Client: How does a small helical binder cover exposed aromatic and aliphatic side chains while also satisfying the charges and backbone groups beside them? That is the problem at this site on a VOC family protein from Oscillospiraceae.

The target is: MSPHQGIHHISLKTQGEAQFQQVLAFYRDVLGCPLVRTWGAGGNSGAMLDLGNTLLEVTANGAPGLKKGLFGHIAFAAADVDALAERVRAAGRPVWMGPVDQNLGGGYPIRIAFCTGPAGEDIEFFQER

The starting minibinder is: SPEEALEAVANLENYPLFMELHDRAINEGDADEAREIRDRFFAGEISFEELVRELREAIRRGQ

A model of the two together, with the target as the first chain:
């Protein structure tokens, strides 16, 4: 039995309340991630959204100029990557890679796509074959 | 073409190289430039070989 209960959340920083609201709207309204709780105001605003198997924490107190860190992107499991990519495109955001079939290491067939969220974060949609 | 770009990144050797260079160019160089180079590639405007060259140059410029 694991000494922990798994991942509670992953934290995503945004630069101010405007970007914070854009990120909430994208994950909630386009990706279908229910808003679970909110707190604070202005540059101290925070929220958690339900990713299905864990939470995304979003806060408005991110430093300017943040880049990709050690965690390169979040990958959402998708039963139909093509439909999810089309949903993103219909919302006016580009899907800059895919959908495309890939075969990780030659033995792991998948279909993937990538978009970029409103804070500049890379998001992968990942369908196992 | 965009179709050729997708085929190139589906290649077993090209995909990890692209991911490395894309992440490095964003982090070590100008992120907007790196994303523009990426977008031109997936639009079919440059070849995979040109993509690699341009991303490496972007990384070098950020050093």

Consultant: Every structure and outcome here is a model's prediction, untested by experiment. Each trial is compared with the template, meaning the best design so far.

Client: In the binder's third helix, Arg35 hydrogen-bonds to the backbone of target Gly120. Which way does R35S move binding?

Consultant: Predicted binding deteriorates. Serine, probably too short to reach, makes no lasting contact, and binder Ile26 and Gly29 lose their backbone hydrogen bonds to target Lys67.

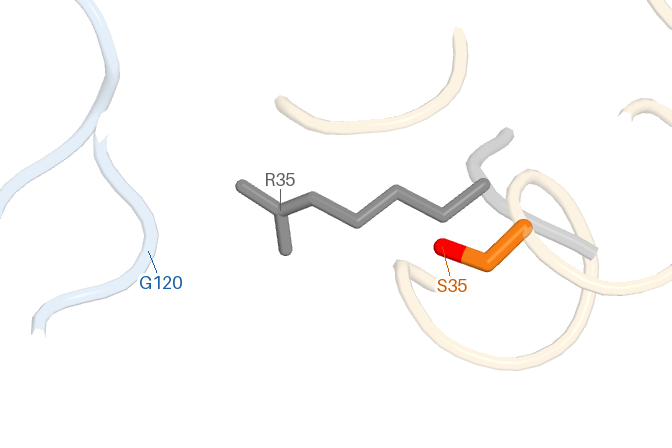
R35S near target Gly120, with the old side chain gray, the new one orange and target residues blue. Throughout, dashed lines are the polar contacts of just the one model drawn; only those that persist from model to model count as bonds in the text.

Client: Binder Phe18, in helix two, rests against target Trp96 and Met97, and binder Arg38 against Trp96. Does F18W/R38M make it stick better?

Consultant: No, modelled binding is far worse, and no reliable pose emerges. Crowding by the larger ring is conceivable, but either replacement could be responsible.

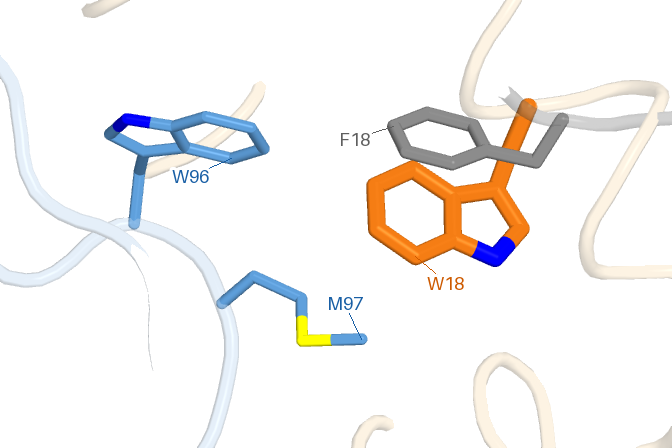
F18W beside target Trp96 and Met97.

Client: Binder Leu6, in helix one, touches target Val100, while Phe42, in helix three, covers target Trp96 and Met97. Does L6Y/F42N lose affinity?

Consultant: Yes, a loss is predicted. The tyrosine lies against target Gly98 and Pro99, hydrogen-bonding to the proline's backbone, and the asparagine bonds to the Trp96 backbone. These bonds may not repay the lost nonpolar packing.

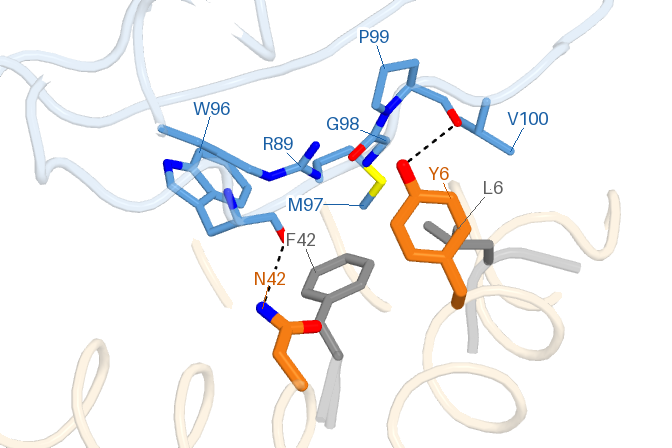
L6Y/F42N with target Arg89 and the stretch from Trp96 to Val100.

Client: Leu12, in a binder loop, contacts target Gly106. Does L12A/F42D, which also removes that ring from Trp96 and Met97, make a weaker binder?

Consultant: No, computed binding is about unchanged, so the template stays. Ala12 has no stable contact, but Asp42 still touches Trp96, as binder Met19 now does. Binder Arg38 gains a hydrogen bond to target Thr116 and a salt bridge to target Asp122, which may offset the losses.

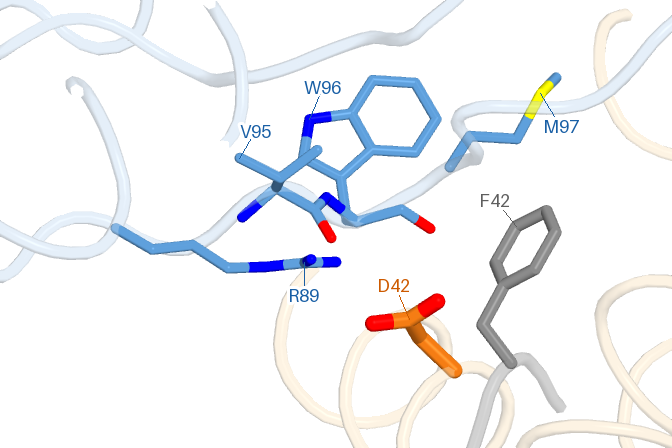
F42D with target Arg89, Val95, Trp96 and Met97.

Client: Binder Ala10, in helix one, only grazes target Val100, Asp101 and Gln102. Is A10L/F18I, which also changes the Phe18 contact with Trp96 and Met97, affinity-enhancing or affinity-reducing?

Consultant: It is expected to be reducing. Leu10 hardly engages the target, and Ile18 has no persistent contact. Losing the aromatic packing is a plausible cause, though the replacements are not separated.

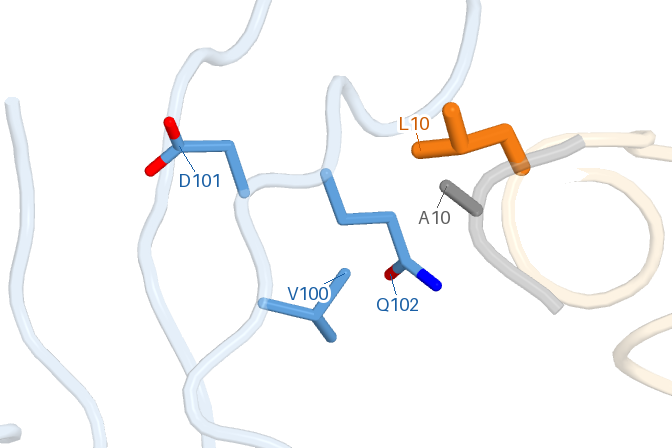
A10L near target Val100, Asp101 and Gln102.

Client: Does F42N alone, removing the ring from target Trp96 and Met97, improve, impair or maintain binding?

Consultant: It likely impairs binding in the model. Asn42 again bonds to the Trp96 backbone, while binder Asp23 and Asn27 lose some contact with target Lys68 and Lys67, respectively. The ring probably helps, although L12A/F42D suggests that its loss can be compensated.

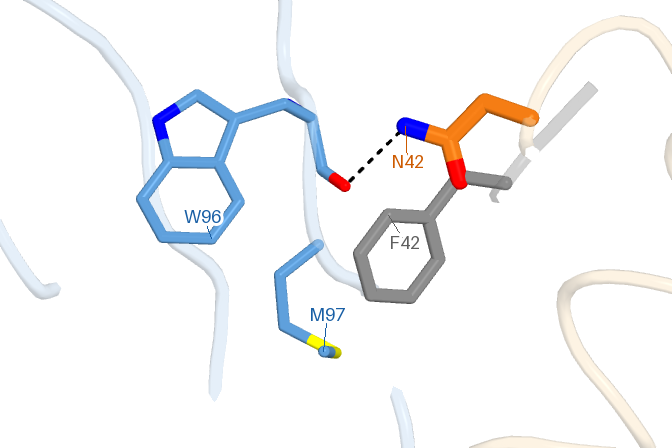
F42N beside target Trp96 and Met97.

Client: And which direction does binding take with F42K, at that same contact?

Consultant: Sharply downward in the prediction, with no dependable pose to interpret. Since aspartate is tolerated alongside L12A, this spot may be particularly unsuited to positive charge.

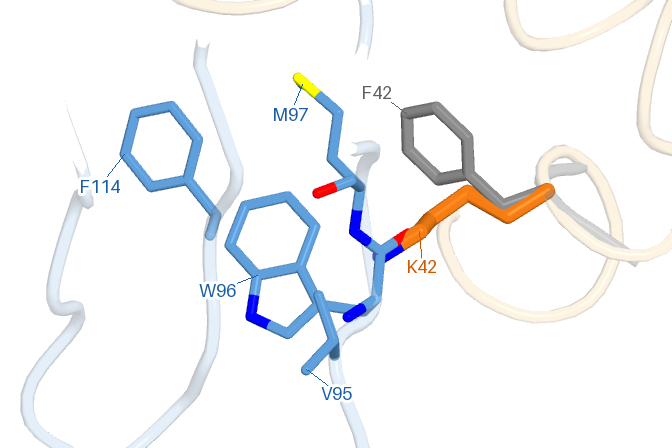
F42K laid onto the template's pose, with target Val95, Trp96, Met97 and Phe114.

Client: Gly29, in a binder loop, makes a backbone hydrogen bond to target Lys67. Does G29S improve the hold?

Consultant: No, it makes predicted binding worse. The bond survives, so the contacts offer no explanation. Perhaps the loop prefers a backbone shape that glycine adopts more easily.

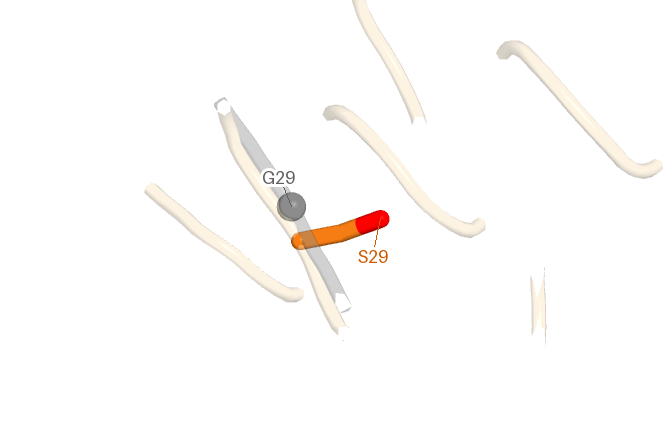
G29S, with no target residue close enough to be drawn.

Client: Back at binder Ala10, which just brushes target Val100 through Gln102, does A10Q cost affinity?

Consultant: No, it gains predicted affinity and becomes the template. Gln10 packs against Val100 and hydrogen-bonds to the Asp101 backbone. An amide seems to suit this target strand, offering a bond that neither alanine's nor leucine's side chain can make.

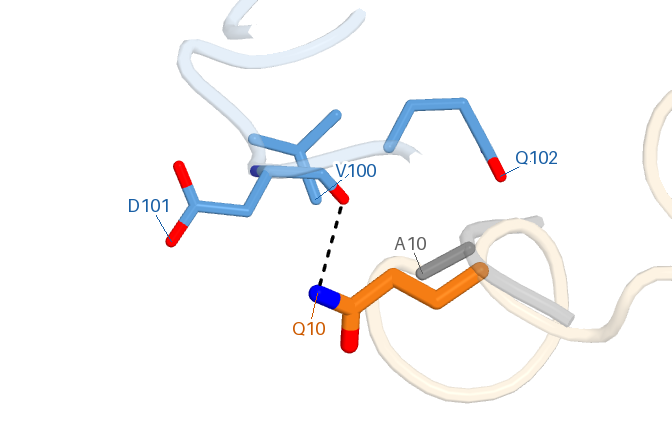
A10Q near target Val100, Asp101 and Gln102.

Client: Binder Leu6 sits on target Val100, and binder Leu12 on target Gly106. Does L6R/L12M weaken the binder?

Consultant: Yes, it is modelled as far weaker. Arg6 only skims target Pro99 and Val100, and Met12 is similarly loose around Gly106. Poorer packing at this end is a likely reason, but I cannot divide the blame.

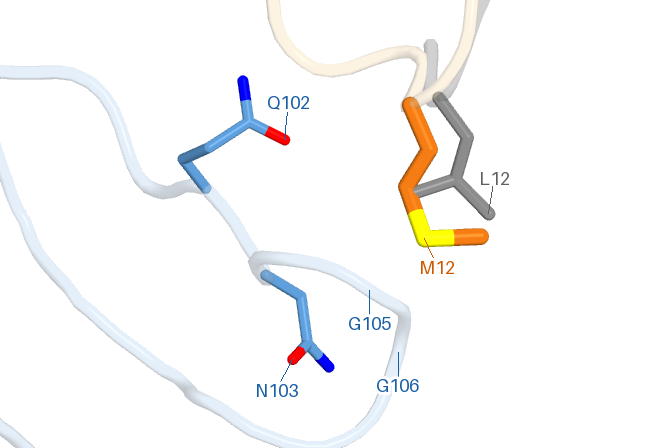
L12M with target Gln102, Asn103, Gly105 and Gly106.

Client: Binder Ile26, in helix two, leans on target Lys68. Should I26Q enhance or reduce affinity?

Consultant: It is expected to enhance it, and joins A10Q in the template. Gln26 keeps the Lys68 contact and adds a hydrogen bond to target Asp122, while binder Asn27 trades its bond to target Lys67 for one to the Gly69 backbone. A polar tip apparently suits this charged patch.

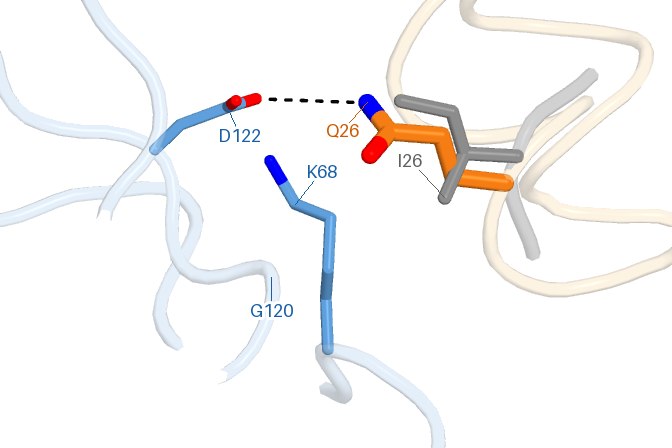
I26Q with target Lys68, Gly120 and Asp122.

Client: Binder Val9, in helix one, hydrogen-bonds through its backbone to target Gln102. What is your estimate for V9L?

Consultant: It likely impairs binding, by the prediction. The backbone bond remains, and the contacts leave the decline unexplained.

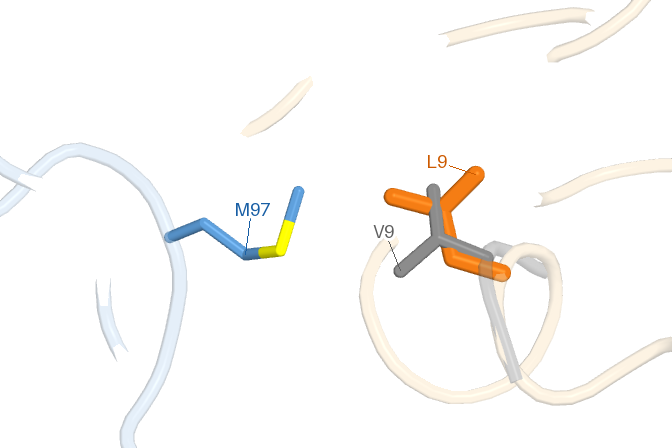
V9L near target Met97.

Client: Binder Asp23, in helix two, forms a salt bridge with target Lys68 but sits near the like charge of target Asp122. Where does D23T take binding?

Consultant: Computed binding deteriorates greatly. Threonine finds no steady partner, and binder Gln26, Asn27 and Gly29 lose bonds to target Asp122, Gly69 and Lys67, respectively, although Asn27 regains its Lys67 bond. The salt bridge may position this whole network.

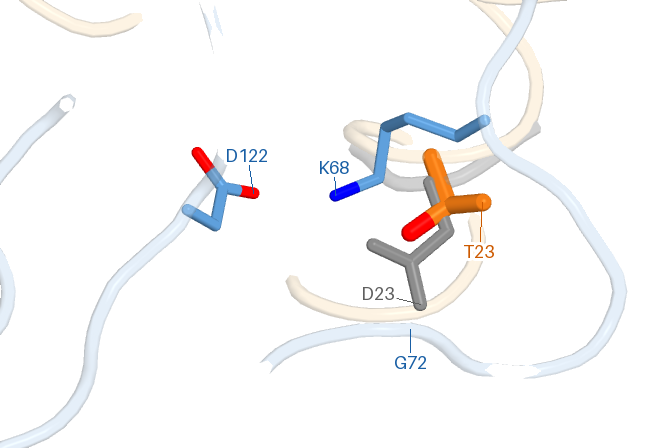
D23T with target Lys68, Gly72 and Asp122.

Client: On the same binder helix, Glu20 has no regular target contact, and His22 lies against target Trp96. Does E20D/H22Y stick better?

Consultant: Yes, predicted binding improves, and both replacements enter the template. Tyr22 keeps the Trp96 contact while touching and hydrogen-bonding to target Asp122, which also gains a salt bridge from binder Arg38. Asp20 remains disengaged, so tyrosine is the likelier contributor, though no variant isolates it.

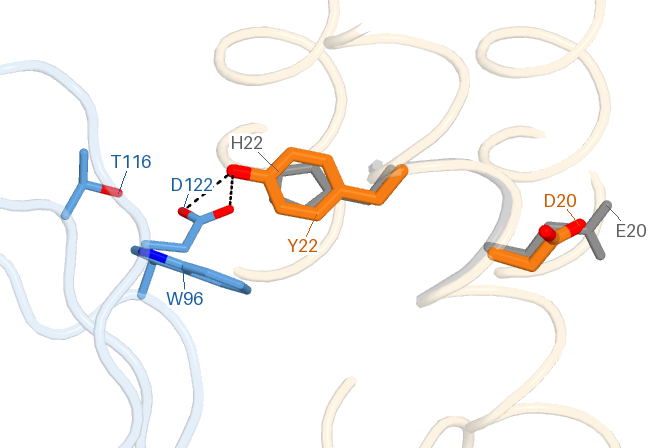
E20D/H22Y with target Trp96, Thr116 and Asp122.

Client: D23K reverses the binder charge that pairs with target Lys68 and lies near Asp122. Is affinity lost?

Consultant: Yes, a large loss is predicted. Lys23 forms a salt bridge with Asp122 and hydrogen-bonds to target His73 and the Gly72 backbone, but brings positive charge close to Lys68. Together with D23T, this suggests that pairing with Lys68 matters more than relieving repulsion from Asp122.

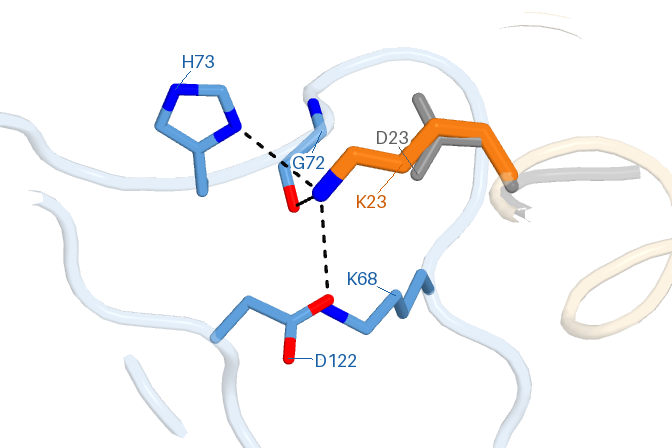
D23K with target Lys68, Gly72, His73 and Asp122.

Client: Binder Gln10 contacts target Val100 and the Asp101 backbone. Does the shorter Q10N make a weaker binder?

Consultant: No, modelled binding is essentially unchanged, and the template keeps glutamine. Asn10 preserves both contacts and bonds to target Gln102, while binder Val9 loses its own bond there and some packing shifts. Either amide appears to serve.

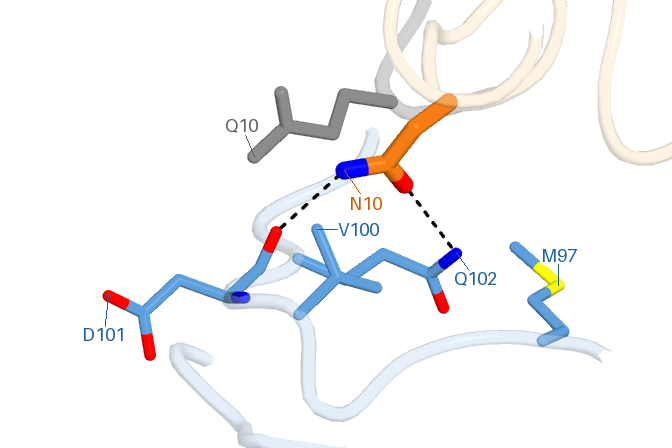
Q10N with target Met97, Val100, Asp101 and Gln102.

Client: Which design comes out best overall?

Consultant: The one carrying A10Q/E20D/H22Y/I26Q, which is predicted to bind far better than the start, with a confidently modelled interface.

Its sequence is: SPEEALEAVQNLENYPLFMDLYDRAQNEGDADEAREIRDRFFAGEISFEELVRELREAIRRGQ

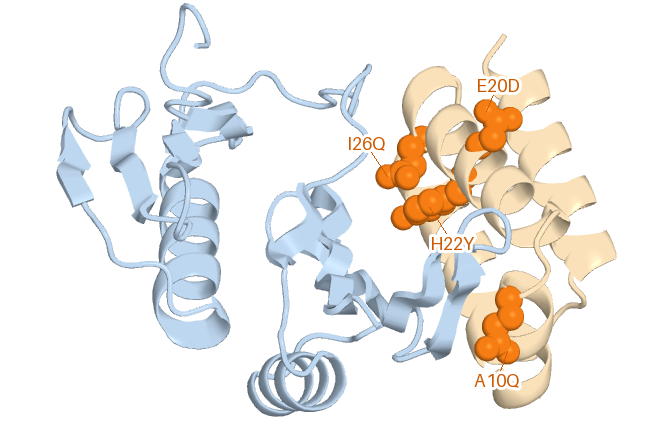
The final complex, with the target pale blue, the binder pale orange and the side chains that differ from the start as orange spheres.

Client: So what does this target want from a binder?

Consultant: The predictions favor aromatic cover over target Trp96 and Met97, supplied by binder Tyr15, Phe18, Tyr22 and Phe42, with Leu6, Leu12 and Met19 packing nearby. Tyr15 and Met19 are never varied, so their roles rest on contacts alone.

Around that center, they favor side chains that both pack and hydrogen-bond: an amide at binder position 10 for the target's Asp101 backbone, and Gln26 and probably Tyr22 for target Asp122. They also favor keeping binder Asp23 opposite target Lys68, Arg35 reaching target Gly120, and Arg38 spanning target Trp96 and Asp122.

In the binder, they argue against lysine at 23 or 42, threonine at 23, asparagine at 42, and enlarging Val9 to leucine or Gly29 to serine. New polar contacts seem to pay best when the existing packing and charge pairing survive.